Scientist: How does a small helical binder hold on to a patch of strands and loops where nonpolar side chains lie beside charged and polar ones? The target is the ATP synthase F1 complex delta/epsilon subunit N-terminal domain-containing protein from Clostridium, possibly just one domain of it.

Target sequence: MENSIKLIVSTPFKEHYNIDIKKIITESITGRIEILPKHSPLIAILKPALTEFEDINGEKHSFRSSKGLMEVTNNEVTIVCNNIENSN

Starting minibinder, 89 residues: NNKSLSSLDEELNDKYFPRDKKLQKRIIKILDDIFDGLEENYEDPKKLKDELKKAEDLIEEKIDEFPGLEQKFLRILLRRIKQLRKMVR

Folding the sequences together gives this model.
């Protein structure tokens, strides 16, 4: 909990991620955003970009998203977008 | 933990529960229209606020046309759009 933040990533067709992570880095229309545990609340409009996150085991993951919205609140990052492609 | 078994389950699901490609195209178009509008108008707070209201109205008009998972996604998106609209001055 204190060293992690919940990541939920959804498209209309499925929930792609619902896991605890250490950090996530993505690109908003106003610039690059890094979210760590206990981050203050925000909402951001995301542009198509590669999003990277590190899971609780220290392993790095990435996915390419379409435009979307990101909300950070209550130690949870929620991303909703219309399409996701995994880089793995 | 699920690689080979998950592949078999996926194949059986596709056989008995084929995806509705028309439904998928419809919701993607709605989302593209919404997000394109936000991206095109984010620099002008007045235009962004108008575009957010437009997106809210579109979602509210269409949400009942979609089944469970898509409807849940649109409900979440609607809530976030309303929150963002309140933050725009």
């Amino acid at each position: 909990m204190e060293n992690s933040i919940k990541l939920i990533v959804s498209t209309p067709f499925k929930e792609h991620y619902n896991i605890d992570i250490k950090k996530i880095i993505t690109e908003s229309i106003t610039g690059r955003i890094e979210i760590l545990p206990k981050h203050s609340p925000l909402i951001a409009i995301l542009k198509p970009a590669l999003t990277e996150f590190e899971d609780i085991n220290g392993e790095k993951h990435s996915f390419r998203s379409s435009k979307g919205l990101m909300e950070v609140t209550n130690n949870e990052v929620t991303i909703v977008c219309n399409n996701i492609e995994n880089s793995n | 933990n699920n690689k080979s078994l998950s592949s078999l389950d996926e194949e059986l699901n596709d056989k008995y529960f084929p995806r509705d490609k028309k439904l998928q195209k419809r919701i993607i178009k709605i989302l593209d229209d919404i997000f394109d509008g936000l991206e095109e108008n984010y620099e002008d707070p007045k235009k962004l606020k108008d575009e957010l209201k437009k997106a809210e109205d579109l979602i509210e008009e269409k949400i009942d046309e979609f089944p469970g998972l898509e409807q849940k996604f649109l409900r979440i998106l609607l809530r976030r759009i309303k929150q963002l609209r309140k933050m725009v001055r």

Colleague: The starting design approaches it with helix 1, helix 3 and a loop residue. All the structures and binding effects here are computed, and none is measured in an experiment.

Scientist: What does I27M do in the binder's helix 1?

Colleague: Predicted binding is essentially unchanged. Ile27 rests against the target's Pro12 and Phe13, while methionine keeps only Pro12. The binder's Glu70 picks up Phe13, which may compensate. The starting design remains the current lead.

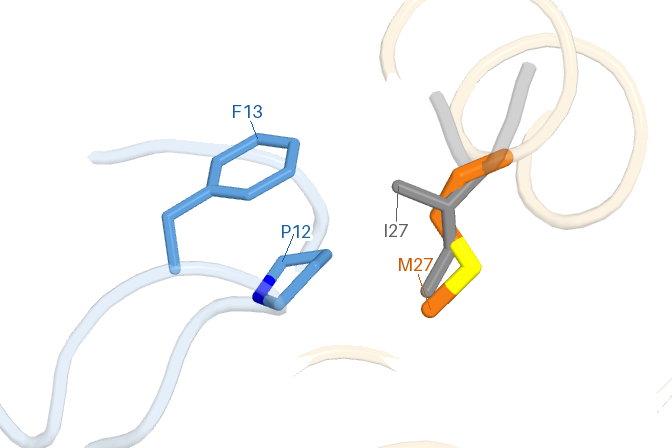
I27M beside target Pro12 and Phe13, with the old side chain gray, the new one orange and target residues blue. In every panel, a dashed line is a polar contact in that particular model; a bond that most other predictions lack is treated as absent in the text.

Scientist: And F35E, further along that helix?

Colleague: This variant is predicted to bind more weakly, so Phe35 stays. Its ring lies on the target's Lys67 and Gly68, but the glutamate variant cannot be placed reliably, so there are no new contacts to interpret.

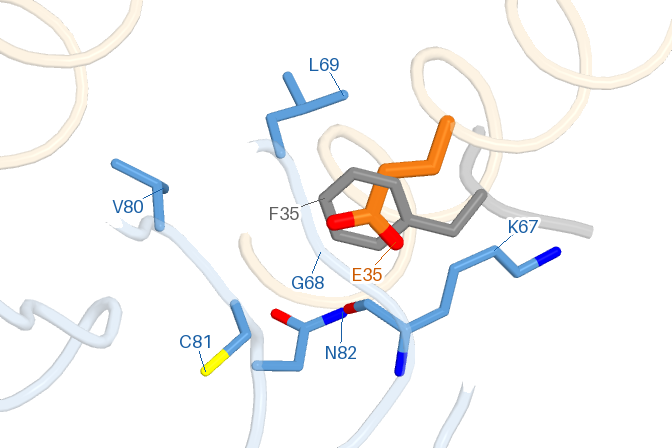
F35E with target Lys67, Gly68, Leu69, Val80, Cys81 and Asn82.

Scientist: What about L84W in helix 3?

Colleague: It is predicted to strengthen binding. Leucine touches the target's Ile43 and Ile45, and tryptophan also reaches Leu69, probably covering more of the nonpolar strand surface. Elsewhere, binder Glu39 gains target Ile29 and binder Tyr42 gains Ile45, while binder Gln83 loses Ile43. L84W joins the current lead.

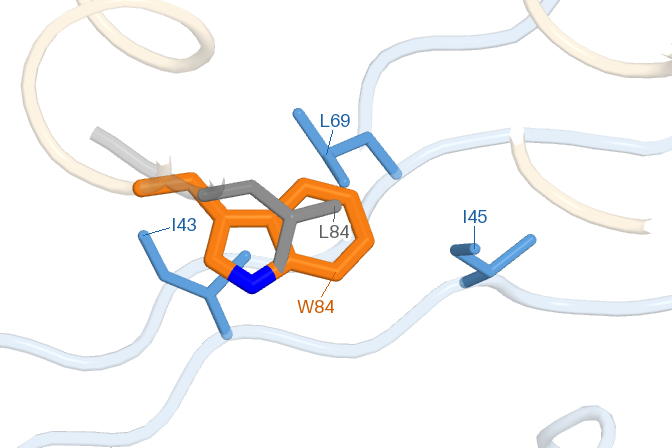
L84W with target Ile43, Ile45 and Leu69.

Scientist: How does F73G fare in the same helix?

Colleague: Predicted binding is reduced. Phe73 spans the target's Ser10, Thr11, Pro12 and Val80, whereas glycine only grazes Pro12. Binder Glu70 gains target Phe13, but that apparently cannot make up for the missing ring. Phe73 is kept.

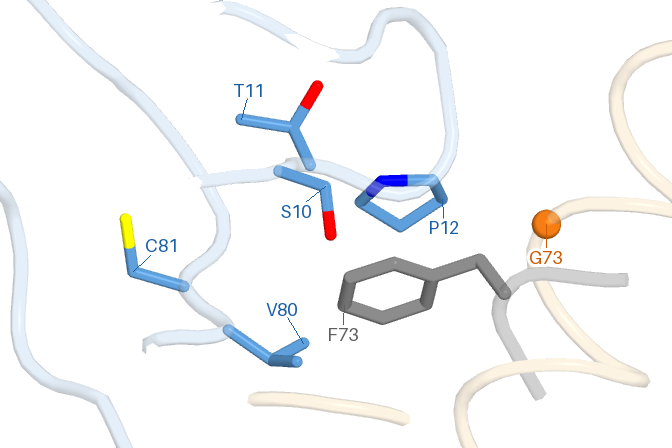
F73G with target Ser10, Thr11, Pro12, Val80 and Cys81.

Scientist: And Q83M, also in helix 3?

Colleague: It is predicted to bind about as well and is not carried forward. Both side chains only brush the target's Glu71, so methionine seems to find little to bury itself against.

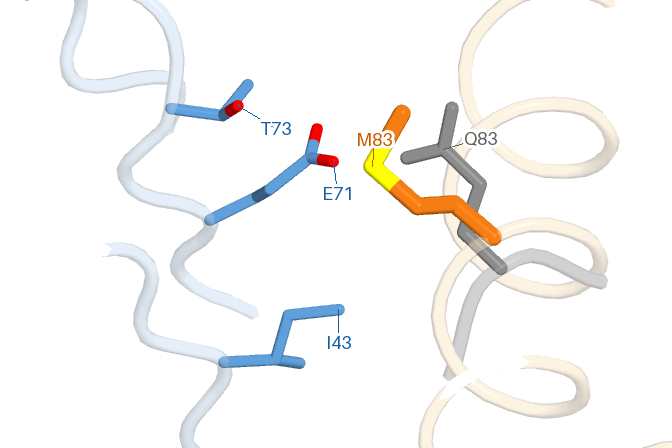
Q83M with target Ile43, Glu71 and Thr73.

Scientist: What happens with Y42R in the binder's loop?

Colleague: That mutation is predicted to impair binding. Tyr42 covers the target's Ile29, Thr30 and Ile45. Arginine retains only Ile29, and binder Leu38 loses Ile45 too. A flexible, charged chain probably suits these branched residues less than a flat ring does, and tyrosine stays.

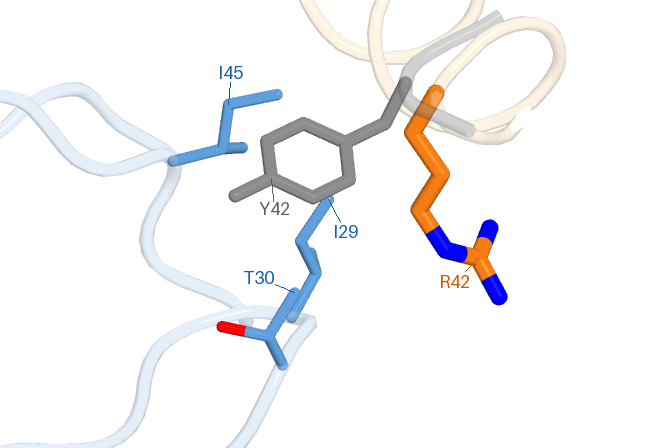
Y42R with target Ile29, Thr30 and Ile45.

Scientist: What does L38K do in helix 1?

Colleague: The variant is predicted to bind far worse and is set aside. Leu38 sits against the target's Ile45, and with lysine no dependable bound arrangement emerges. The cost of burying a charge beside nonpolar surface is a plausible cause, though no contacts confirm it.

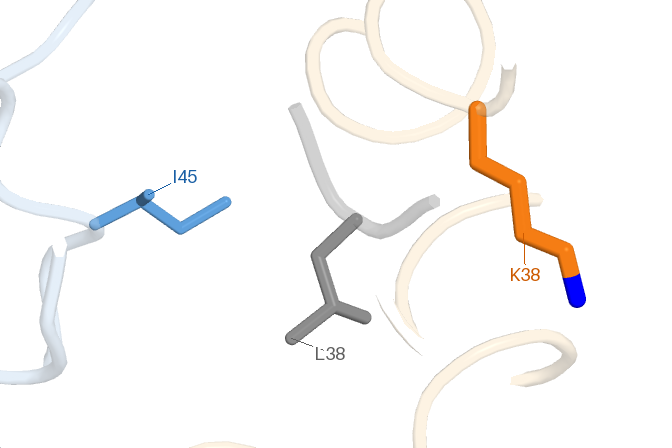
L38K, overlaid on the earlier design's pose, with target Ile45.

Scientist: How about D32E in that helix?

Colleague: Predicted binding is about the same, and Asp32 remains. Aspartate hydrogen-bonds to the target's Asn82, which the longer glutamate hardly touches. That suggests this bond contributes little, perhaps because water can satisfy both partners.

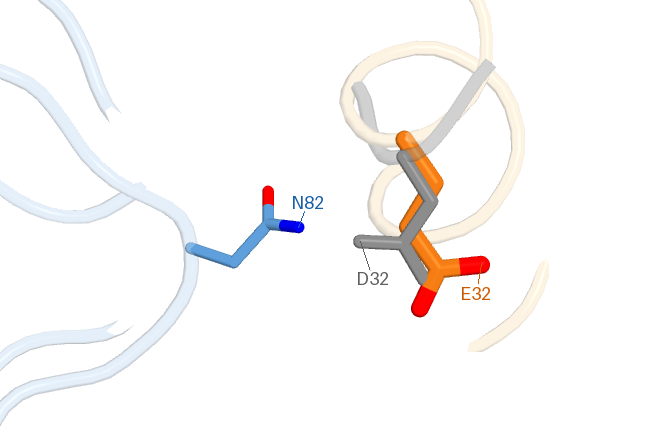
D32E with target Asn82.

Scientist: What does F35E do now that the binder carries Trp84?

Colleague: It is again predicted to weaken binding, so Phe35 stays. Glutamate keeps the ring's contacts with target Lys67 and Gly68 and adds Leu69. Binder Leu38 also reaches Leu69, binder Ile28 gains a backbone hydrogen bond to target Asn82, and binder Leu31 trades target Pro12 for Cys81. These contacts don't explain the loss, but stripping water from a carboxylate might.

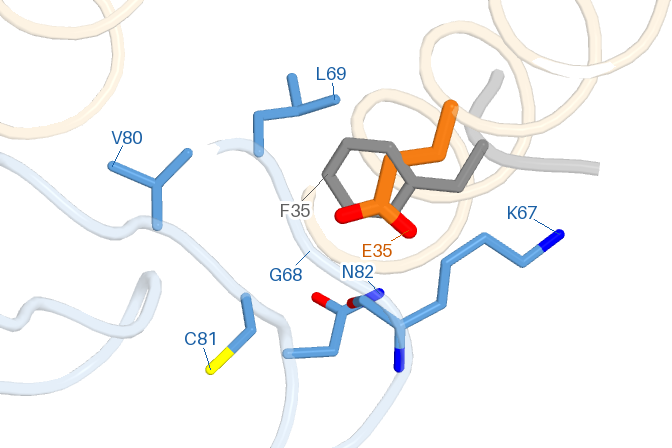
F35E with target Lys67, Gly68, Leu69, Val80, Cys81 and Asn82.

Scientist: And E70V in helix 3?

Colleague: It leaves predicted binding roughly unchanged and is not adopted. Glu70 skims the target's Pro12 and Phe13, and valine skims only Pro12. Removing the charge seems insufficient by itself.

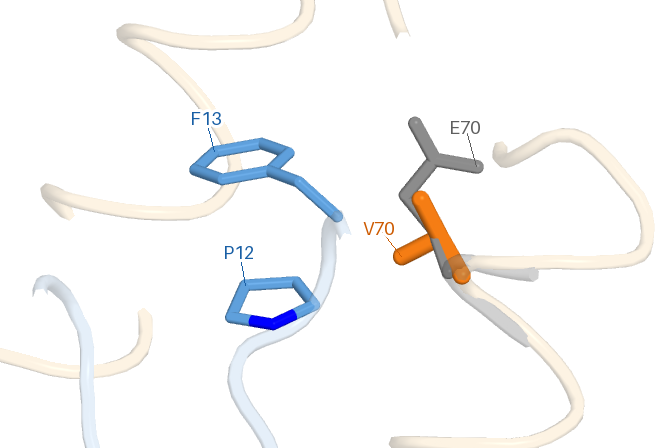
E70V with target Pro12 and Phe13.

Scientist: What about E70M?

Colleague: This variant is predicted to bind more tightly and becomes the current lead. Met70 settles onto the target's Pro12 and Phe13, which glutamate only skims, and forms a backbone-to-backbone hydrogen bond with Pro12. Given the valine result, the position probably rewards length and nonpolar character together.

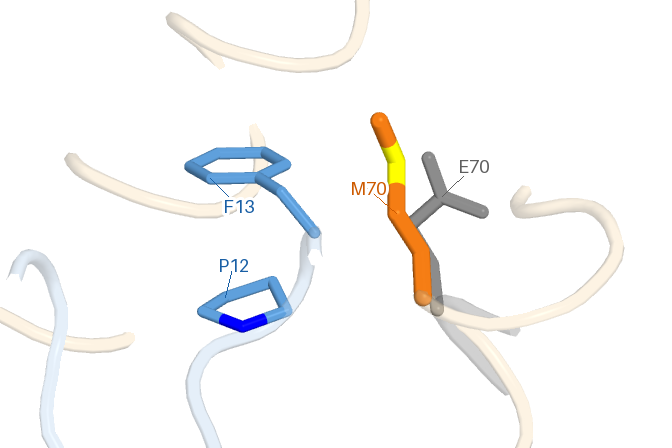
E70M with target Pro12 and Phe13.

Scientist: Back in the loop, how does Y42D do?

Colleague: Predicted binding is reduced, so Tyr42 is retained. Aspartate keeps the target's Ile29 but gives up Thr30 and Ile45, although binder Phe35 gains target Asn82. Since either charge loses the same contacts, the ring's coverage is likely what matters.

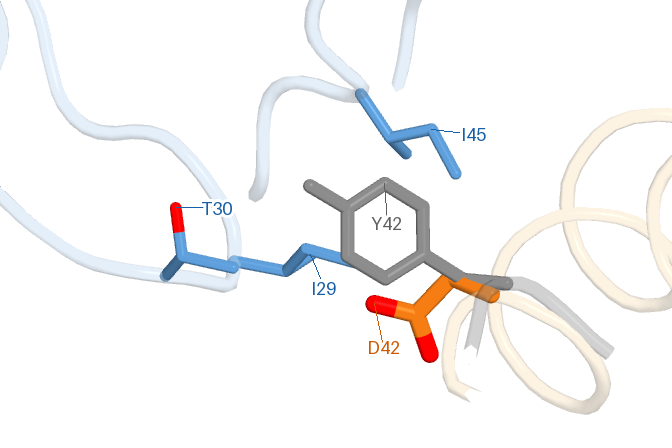
Y42D with target Ile29, Thr30 and Ile45.

Scientist: And L38Y in helix 1?

Colleague: It is predicted to bind about as tightly, and Leu38 stays. Tyrosine preserves the contact with target Ile45, which binder Glu39 now shares, and binder Phe35 adds target Cys81 and Asn82. The additions bring no clear benefit, but the position appears to accept bulk more readily than lysine's charge.

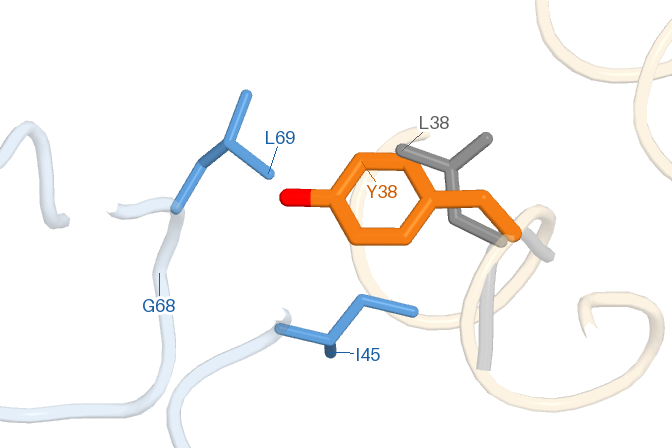
L38Y with target Ile45, Gly68 and Leu69.

Scientist: What comes of M87R, near the end of helix 3?

Colleague: Predicted binding holds steady, so the current lead keeps Met87. Methionine is only in glancing contact with the target's Ile43, while arginine leans on it. This peripheral position may leave the charge in water.

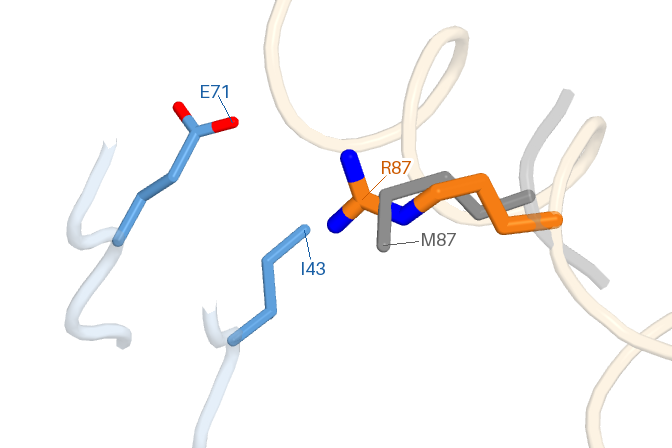
M87R with target Ile43 and Glu71.

Scientist: How does I27F fare in helix 1?

Colleague: It is predicted to weaken binding greatly, and Ile27 is kept. Phenylalanine holds the target's Pro12 but loses Phe13. Binder Ile28 and Met70 also lose Phe13, and binder Leu31 loses Pro12. The rigid ring may push its neighbors off this target loop, whereas flexible methionine is tolerated in the starting design.

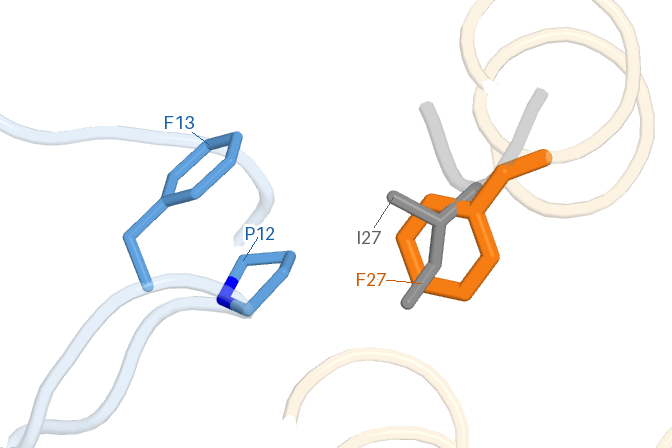
I27F with target Pro12 and Phe13.

Scientist: And L31V, one turn along?

Colleague: Predicted binding is greatly improved, and Val31 enters the current lead. Leucine touches the target's Pro12 and Asn82, and valine only Asn82. However, binder Ile28 gains a backbone hydrogen bond to Asn82, and binder Phe35 reaches target Leu69. The smaller side chain may let the helix sit closer, though the contacts alone don't account for so large an effect.

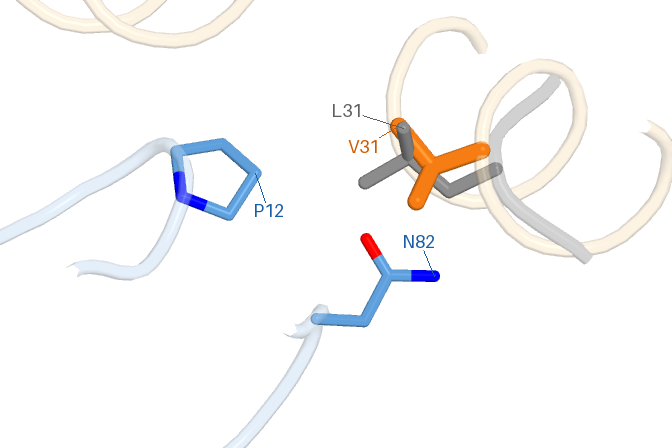
L31V with target Pro12 and Asn82.

Scientist: What does R80I do in helix 3?

Colleague: It is predicted to improve binding and is carried forward. Binder Arg80 lies against the target's Glu71 and Thr78, making a salt bridge and a hydrogen bond, respectively. Isoleucine gives up both bonds and nestles among target Ile43, Glu71 and Val80, while binder Leu38 gains target Leu69. Nonpolar burial apparently outweighs the polar pairing here.

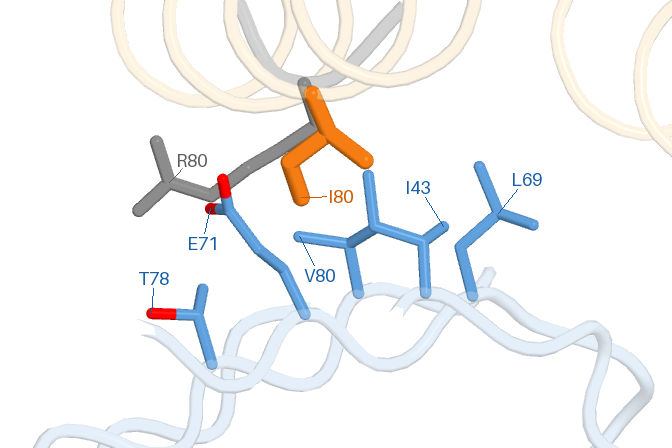
R80I with target Ile43, Leu69, Glu71, Thr78 and Val80.

Scientist: How about F35L in helix 1?

Colleague: The variant is predicted to bind about equally well, so Phe35 remains. Leucine keeps the target's Lys67, Gly68 and Leu69 but loses Val80 and Cys81. Alongside the glutamate results, this suggests that nonpolar character matters more here than aromaticity.

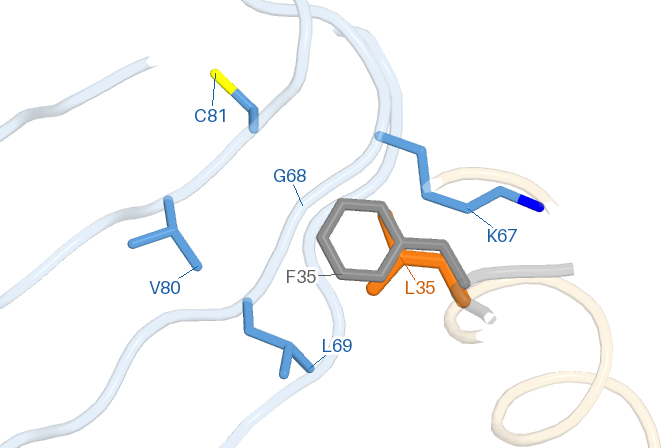
F35L with target Lys67, Gly68, Leu69, Val80 and Cys81.

Scientist: Which design is best overall?

Colleague: It is L31V/E70M/R80I/L84W, which is predicted to bind far more tightly than the start, with a confidently modelled interface.

Its sequence is: NNKSLSSLDEELNDKYFPRDKKLQKRIIKIVDDIFDGLEENYEDPKKLKDELKKAEDLIEEKIDEFPGLMQKFLRILLRIIKQWRKMVR

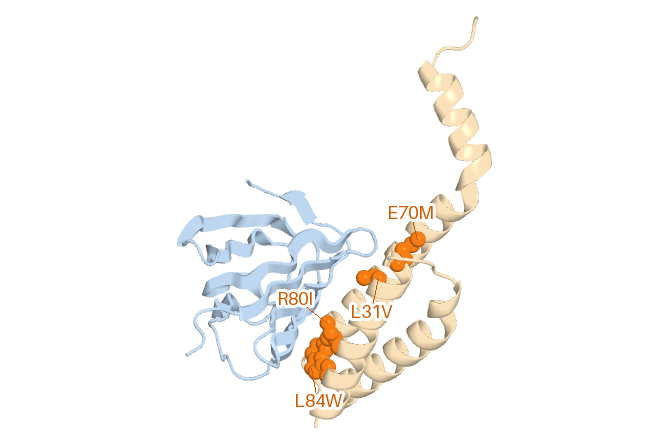
The whole final complex, with the target pale blue, the binder pale orange and side chains that differ from the start as orange spheres.

Scientist: So what does this target want from a binder?

Colleague: The predictions favor nonpolar side chains sized to each spot. Around the target's Pro12 and Phe13, that means binder Ile27, a long Met70 and the ring of Phe73, with a compact Val31 beside target Asn82. On the target strands bearing Ile43, Ile45 and Leu69, they favor binder Ile80, a broad Trp84 and sizeable uncharged residues at 35 and 38. Binder Tyr42 extends that cover to target Ile29 and Thr30.

At the polar edge, the final model has salt bridges from binder Asp36 and Glu39 to target Lys67, and from binder Arg79 to target Glu71, though no variant tests them. Binder positions 32, 83 and 87 tolerate the mutations tried. The predictions argue against glutamate at 35, lysine at 38, either charge at 42, glycine at 73 and phenylalanine at 27.